Mutating a minibinder against an Acidithiobacillus GNAT family N-acetyltransferase

The target is a GNAT family N-acetyltransferase from Acidithiobacillus.

Target sequence: MHFAFAPLCRKQPRDNFQCGEAELERWIKEKALQQQKKGLSRTFALLDDEHPEVMVGFYSLSADSLSPSVFPDQFSHQYPSQYPIPAIRLVRLARHNEYKGKRIGGLLLIDALKCSVDSSKKIGVAVIVVDAKTFTAKNFYQRYGFRIFPDNSMMLWMRIKDAELTLAPITETPAL

Starting binder sequence: SRERAIRIQVYLFSLIGEISDEELRRIIDDLKKEVGDDELNQKVLDHFNVLLDHFEKIMKEDRERYGEQ

Modelled complex:
């Protein structure tokens, strides 16, 4: 298998995407390109050269900001109390059912971290955030170094500095 | 080579959560023997052991602070 990431575009095979979540399946087919055109999100598809008729998986990123008060005090005290913390939200992450058990989830997440770090070199971003819809998803993010929020254990976060650490040593040189 | 080092890193990332950390560390040890004296490959493999320690510490801290989830 030879996988590659690409920004979402009209020519990619989306119509038969199946991940077991009807809402996500409908979104990638019907909404994702429209939302991207409107600047609401950026979506990246994982493709397989050997199976060009199938989208292996995708992830979507959006801009966000969070009150310092939702973070642990040790993190938030380094920022002004009235200054929203700029964030990148990993809004969606899904893989095709035919690729279940082929270790796609980690590849999607690592590319999302790389894209987030690259973006943080052009605009102010302090953290990456994600909502876990299930305990299985929560455990998956935690295994990659995401932390839970004090008052919402189904929402997780990671400092951009920690994402940089995760990607080292190879991504120390900016992709410009 | 840089391309080989990238492929090793991506491969190891794909294993997180798919196999136990003990098995993953054994794979890292085996890869260190296989890549020989290549400094970048060794650096990637050594760093990955540091990453696993870091992720484990974060999970432990969250568990101790907020309890079993």
């Amino acid at each position: 298998m030879h996988f590659a990431f690409a920004p979402l575009c009209r020519k990619q095979p989306r119509d038969n995407f199946q991940c077991g979540e009807a809402e996500l399946e409908r979104w990638i087919k019907e909404k994702a390109l429209q939302q991207q055109k409107k600047g609401l999100s950026r979506t990246f598809a994982l493709l397989d050269d050997e199976h060009p008729e199938v989208m292996v998986g995708f992830y979507s990123l959006s801009a966000d900001s969070l009150s310092p008060s939702v973070f642990p005090d040790q993190f938030s005290h380094q920022y002004p109390s009235q200054y929203p913390i700029p964030a990148i939200r990993l809004v969606r992450l899904a893989r095709h059912n035919e690729y279940k058990g082929k270790r796609i989830g980690g590849l999607l997440l690592i590319d999302a971290l790389k894209c987030s770090v690259d973006s943080s070199k052009k605009i102010g971003v302090a953290v990456i955030v994600v909502d876990a819809k299930t305990f299985t998803a929560k455990n998956f993010y935690q295994r990659y170094g995401f932390r839970i929020f004090p008052d919402n254990s189904m929402m997780l976060w990671m400092r951009i500095k920690d994402a940089e650490l995760t990607l080292a040593p190879i991504t120390e040189t900016p992709a410009l | 080579s840089r391309e080989r080092a990238i492929r090793i890193q991506v491969y190891l990332f794909s294993l997180i959560g798919e196999i136990s950390d003990e098995e993953l560390r054994r794979i890292i040890d085996d890869l260190k023997k296989e890549v020989g004296d290549d400094e970048l490959n060794q650096k990637v493999l050594d760093h990955f052991n540091v990453l696993l320690d870091h992720f484990e510490k974060i999970m432990k801290e969250d568990r101790e602070r907020y309890g079993e989830q």

All structures here are computer models, and every effect on binding is predicted from them rather than measured.

1. F55L changes a residue in the binder's third helix that lies against target R143, Y144 and G145. With F55L installed, the design is predicted to be a better binder, and it becomes the incumbent. Leucine only grazes those residues, while binder Q9 rearranges its hydrogen bonds and binder Y11 meets target R103. The lighter contact does not itself explain the gain, though removing the bulky ring may let the rest of the binder settle more comfortably.

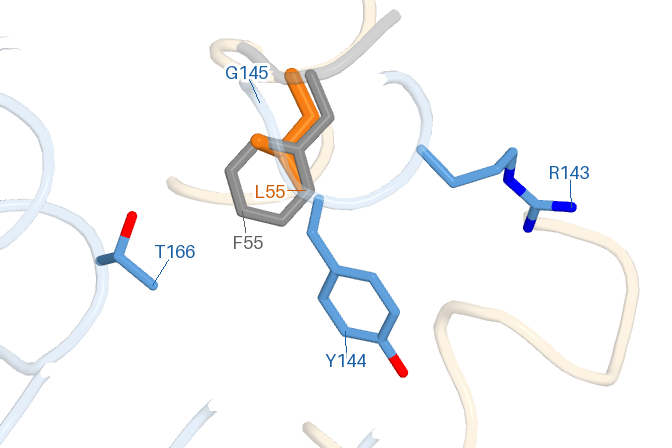
F55L beside target R143, Y144, G145 and T166, with the old side chain in gray, the new one in orange and target residues in blue. The close-ups each come from a single predicted structure, whose polar contacts are dashed; the text goes by what most predictions agree on, which may be fewer bonds.

2. In L51K+R65F+Q69I, the original leucine rests on target T166, the arginine hydrogen-bonds to target Q74, and the terminal glutamine bonds to target K138 and S153. This mutant is predicted to bind far less tightly than the incumbent. K51 keeps the T166 contact and adds a bond to the target's A168 backbone, but F65 and I69 find no lasting partner, and binder H47 loses its bond to the backbone of target L165. The lost polar contacts and the new charge at 51 could both contribute.

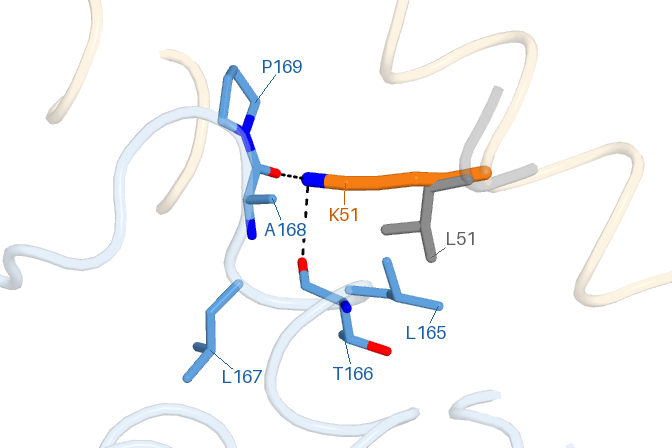
L51K with the target stretch from L165 to P169.

3. L15A trims a first-helix leucine that leans on target R103. Predicted affinity following L15A turns out essentially unchanged, so the incumbent stays. Alanine still touches R103, which suggests that the outer part of the leucine adds little here.

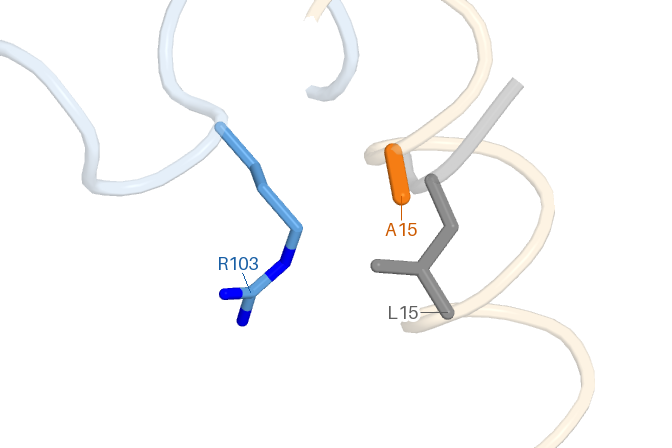
L15A next to target R103.

4. I16R+H47L replaces an isoleucine seated against target R143 and Y144, and a histidine that contacts target L165 and A168 and bonds to the L165 backbone. With both installed, the design is expected to be a much poorer binder. R16 gains a bond to the R143 backbone but brings its positive charge close to that arginine's own. L47 merely brushes target P174, and the binder shifts on the target. Charge repulsion and loss of the histidine's anchoring are both plausible causes.

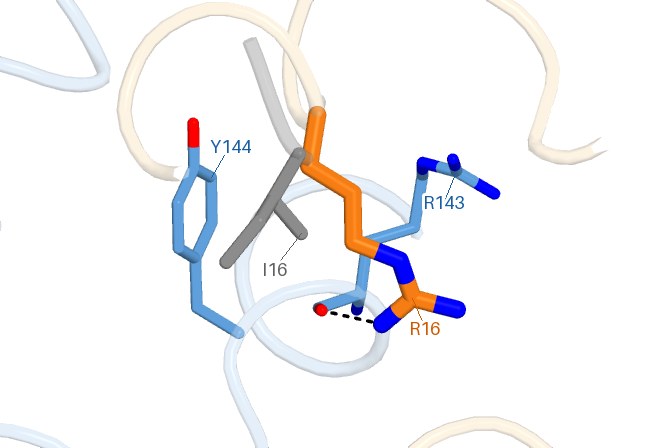
I16R alongside target R143 and Y144.

5. I6Q+S14P+D62N spans both contacting helices. Binder I6 touches target I170, S14 hydrogen-bonds to target R103, and D62 lies against target R147 while bonding to the I148 backbone. In the model, this mutant binds less tightly than the incumbent. Q6 loses hold of I170, P14 touches target R103 and L107 without the serine's bond to R103, and N62 bonds to the backbone of target F146 and I148. Lost hydrophobic contact and a proline straining the helix are reasonable suspects.

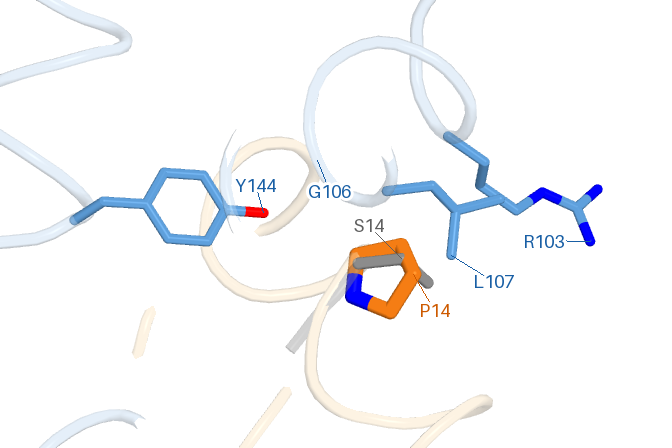
S14P among target R103, G106, L107 and Y144.

6. R2K+K43M+L55V alters an arginine salt-bridged to target E172, a lysine skimming target P169, and the leucine lightly touching target R143 to G145. Computed affinity following these mutations turns out far lower. Yet K2 keeps the salt bridge, M43 rests on P169 and V55 meets R143, so the local contacts do not explain the drop. Valine's weaker preference for helices may play a part, as may contacts lost elsewhere by binder Q9, Y11 and F13.

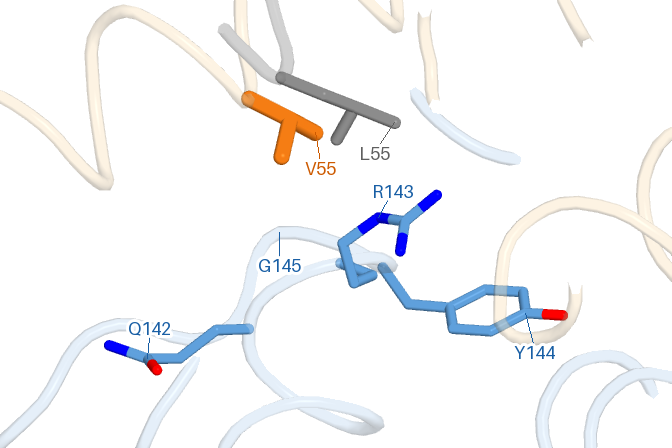
L55V with target Q142, R143, Y144 and G145.

7. In F13Y+I58V+M59Q, the phenylalanine starts in a largely hydrophobic patch of target G106, L109, I110, L113, Y144 and T166. Binder I58 covers target G145 and R147, and M59 touches target Q142. With these mutations installed, the binder is predicted to be superior, and it takes over as the incumbent. Y13 packs less broadly but stays on I110 and gains a hydrogen bond to the T166 backbone. V58 keeps the isoleucine's partners, and Q59 bonds to the Q142 backbone. Satisfying target backbone groups may be the benefit, though no single mutation can be credited.

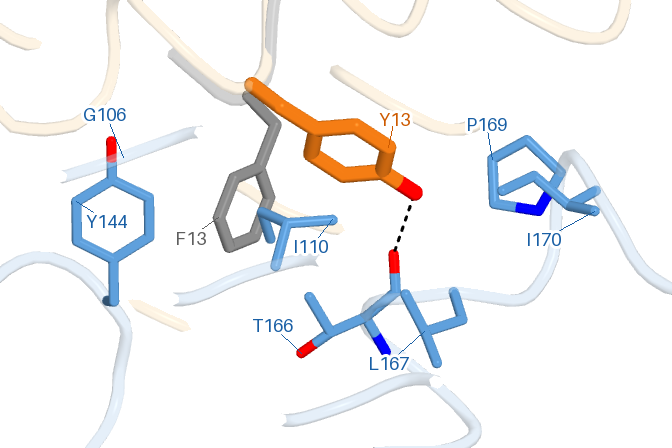
F13Y among target residues including G106, I110, Y144 and T166.

8. V10L+H54Y+Y66R changes a valine touching target M1, a histidine against target D162 and L165, and a tyrosine lying over target I148 and P150. This variant is expected to bind much less tightly than the incumbent. L10 hardly reaches target L107, Y54 bonds to D162 but leaves L165, and R66 keeps I148 but leaves P150. Reduced nonpolar contact is a likely cost, along with the bonds to target backbone that binder Q9 and H47 lose.

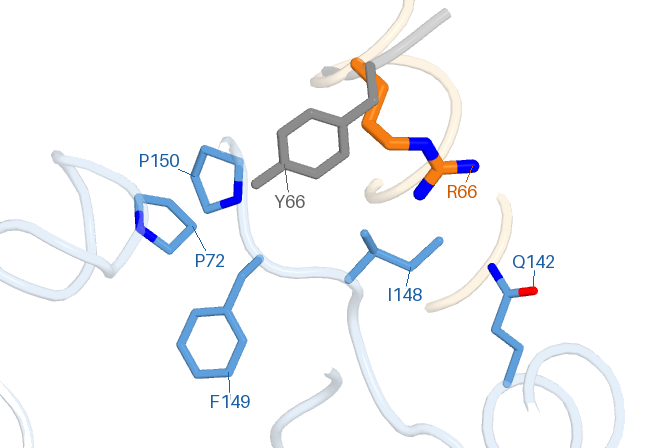
Y66R near target P72, Q142, I148, F149 and P150.

9. R26Q+Q59M+D62N involves a second-helix arginine with no stable target contact, the glutamine bonded to the target's Q142 backbone, and the aspartate at target R147 and I148. Modelled affinity comes out about the same, and the incumbent is kept. M59 lies against target Q142 and R143, while N62 again bonds to the backbone of target F146 and I148. Unless opposing effects cancel, neither the glutamine's bond nor the aspartate's charge is essential. That points toward I6Q or S14P as the trouble in mutant 5.

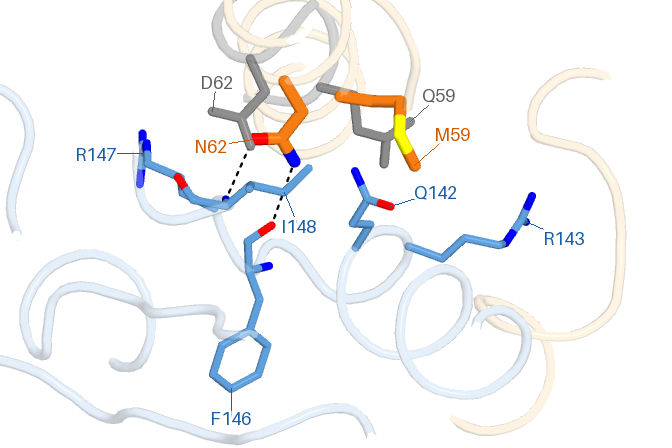
D62N and Q59M with target Q142, R143, F146, R147 and I148.

10. In Q9E+V10Q+D62G, the original glutamine rests on target I170 and bonds to its backbone, the valine touches target M1, and the aspartate engages target R147 and I148. With this set installed, the design is predicted to be an inferior binder. E9 touches target A168 and I170 without the hydrogen bond, Q10 meets target L107, and G62 makes no lasting contact. The missing backbone bonds probably matter, and glycine may also loosen the third helix.

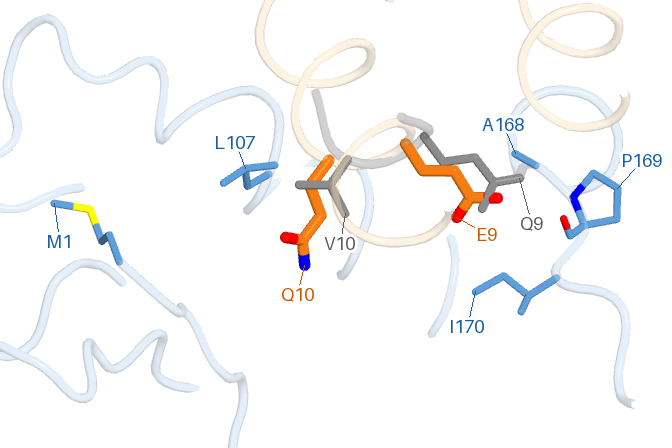
Q9E and V10Q with target M1, L107, A168, P169 and I170.

11. Y13D+H54R+E68I replaces the tyrosine that touches target I110 and bonds to the T166 backbone, the histidine on target D162 and L165, and a tail glutamate with no regular target partner. The prediction is that this mutant binds far less tightly than the incumbent. D13 stays on I110 but loses the T166 bond, R54 keeps only L165, and I68 remains free. Binder H47 also loses its bond to target L165. A short, charged side chain in a hydrophobic patch is a plausible part of the penalty.

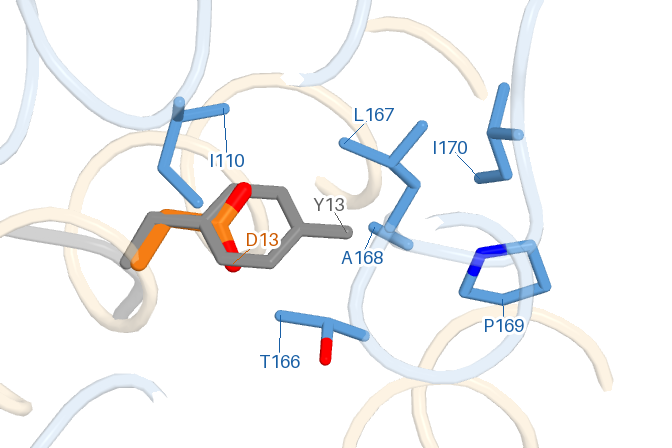
Y13D with target I110 and the stretch from T166 to I170.

12. Y13H+K32R changes the same tyrosine at target I110 and T166, plus a second-helix lysine that makes no sustained target contact. Predicted affinity following the pair turns out higher, making this mutant the incumbent. H13 preserves the tyrosine's contacts, including the T166 backbone bond, and R32 stays off the target. Binder Y11, I16 and H47 gain contact with target R103, R143 and L165, respectively. The smaller ring may allow closer seating, although an indirect effect of K32R cannot be excluded.

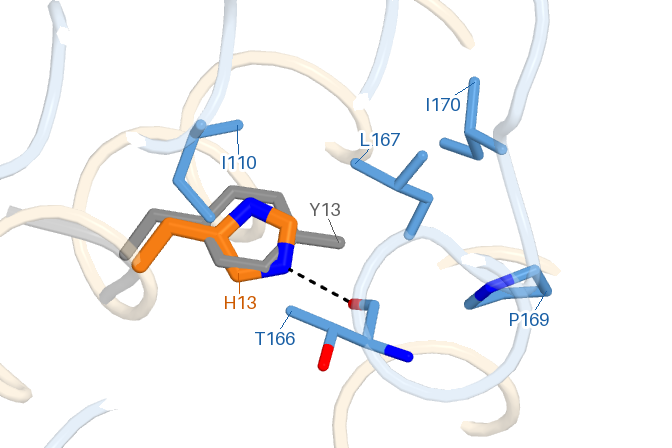
Y13H beside target I110, T166, L167, P169 and I170.

13. H13D alone replaces the histidine that sits on target I110 and bonds to the T166 backbone. With H13D installed, the binder is expected to be weaker. Aspartate keeps the I110 contact and the main-chain bond to target Y144, but the T166 bond disappears. This single mutation suggests that the site prefers a ring able to donate a hydrogen bond over a carboxylate, which cannot donate one and is costly to remove from water.

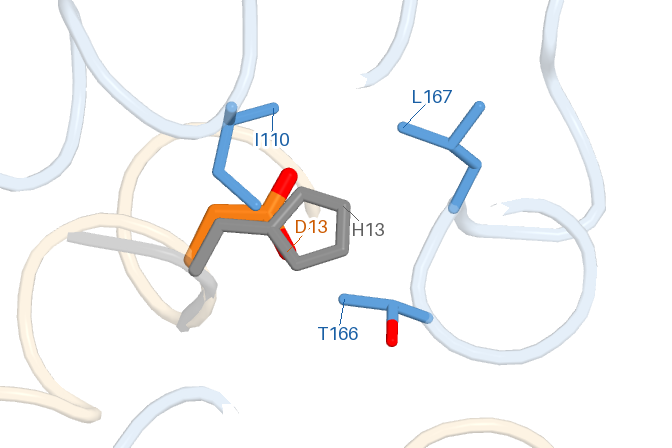
H13D next to target I110, T166 and L167.

14. In Q9H+D21E+L40R, the glutamine and leucine both start against target I170, the glutamine also bonding to its backbone, while the aspartate just reaches target R143. This variant is computed to bind much less tightly than the incumbent. H9 touches target P169 and I170 without the bond, E21 and R40 hold no contact, and binder K43 and V44 come away from P169. The likely problem is a loosened grip on this nonpolar stretch of target loop.

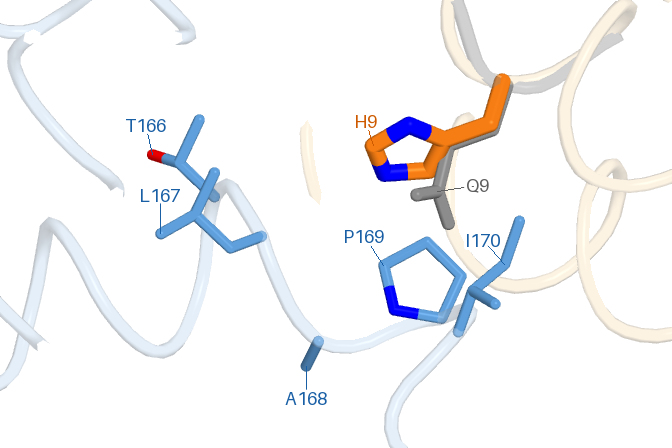
Q9H with the target segment from T166 to I170.

15. E18D shortens an acidic side chain lying against target R103. Computed affinity following E18D is about level with the incumbent's, so the mutation is not carried forward. D18 keeps the contact and the negative charge near R103, which suggests that exact side-chain length matters little here.

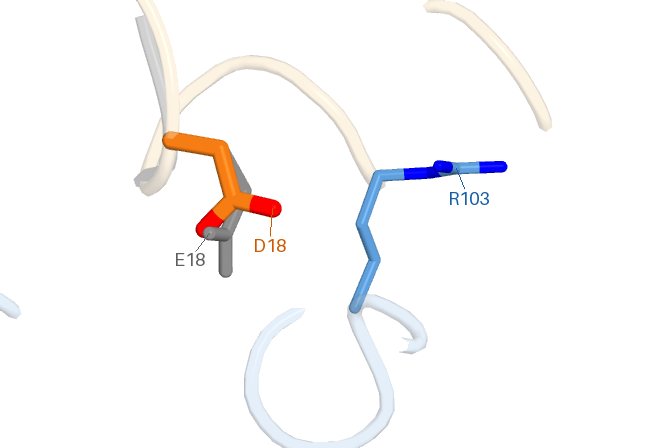
E18D beside target R103.

16. R7P+I19M+E61F changes a first-helix arginine with no steady partner on the target, a loop isoleucine whose main chain bonds to target R143, and a glutamate salt-bridged to target R147. With these installed, the design is predicted to be a poorer binder. M19 retains the main-chain bond and P7 stays off the target, while F61 gives up the salt bridge and only brushes target Q74. The lost charge pair, a proline within the helix, or both could be responsible.

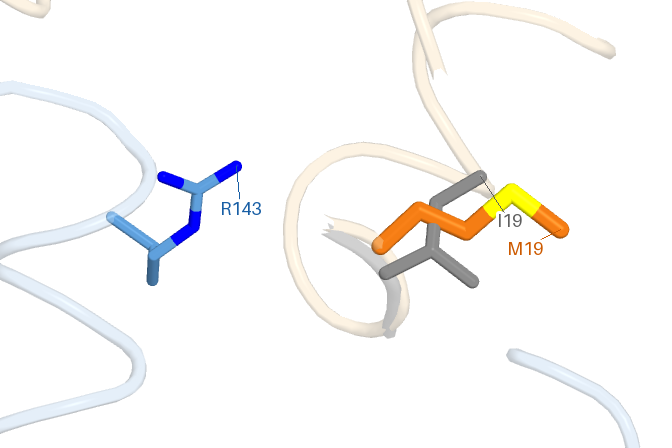
I19M next to target R143.

17. I16K+L40H+R65M replaces the isoleucine on target R143 and Y144, the leucine on target I170, and the arginine bonded to target Q74. This mutant is expected to bind far less tightly than the incumbent. Like arginine in mutant 4, K16 gains a bond to the R143 backbone but puts like charges together. H40 loses I170, and M65 only skims target P72 and Q74. Each position has now changed in more than one large loss, though never alone, so repulsion and lost contacts cannot be separated.

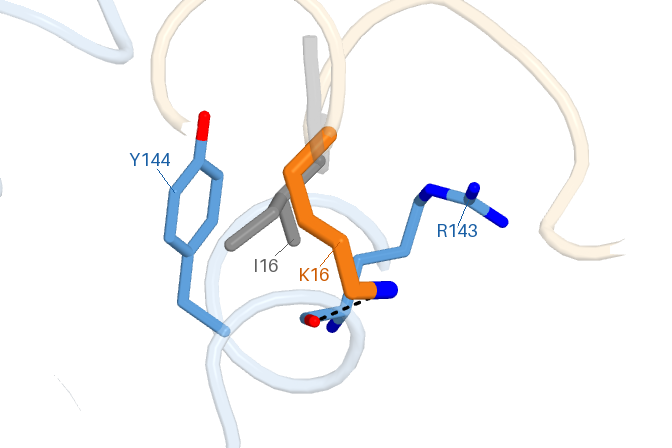
I16K alongside target R143 and Y144.

The best design overall is mutant 12, which carries F13H+K32R+F55L+I58V+M59Q relative to the start. It is predicted to bind far better than the starting design, and its interface is modelled with confidence.

Final binder sequence: SRERAIRIQVYLHSLIGEISDEELRRIIDDLRKEVGDDELNQKVLDHFNVLLDHLEKVQKEDRERYGEQ

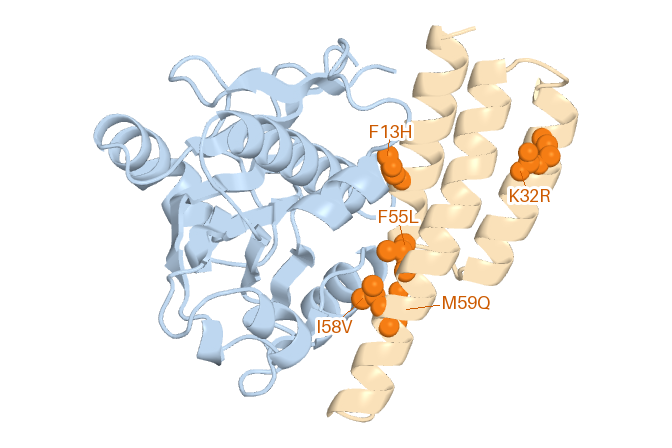
The whole final complex, with the target in pale blue, the binder in pale orange and the side chains that differ from the start as orange spheres.

Against this target, the predictions favor a binder whose first and third helices combine nonpolar packing with hydrogen bonds to the target's backbone. The clearest preferences are at binder positions 13 and 55. Position 13 suits a polar ring, histidine in the best design, that rests on target I110 and bonds to T166. Position 55 does better with leucine than phenylalanine beside target Y144.

Combined mutations give less direct support for keeping binder Q9 and H47 to bond to the backbone of target I170 and L165, and aspartate or asparagine at 62 for the backbone of target I148. They also favor hydrophobic side chains at binder 6 and 40 around target I170, at 16 against target R143 and Y144, and a ring at 66 over target I148 and P150. Binder E61 and R65 appear worth keeping as partners for target R147 and Q74, while positions 15 and 18 tolerate shorter side chains. The predictions disfavor aspartate at 13 and, less certainly, positive charge at 16, polar residues at 6 or 40, and proline or glycine substitutions in the contacting helices.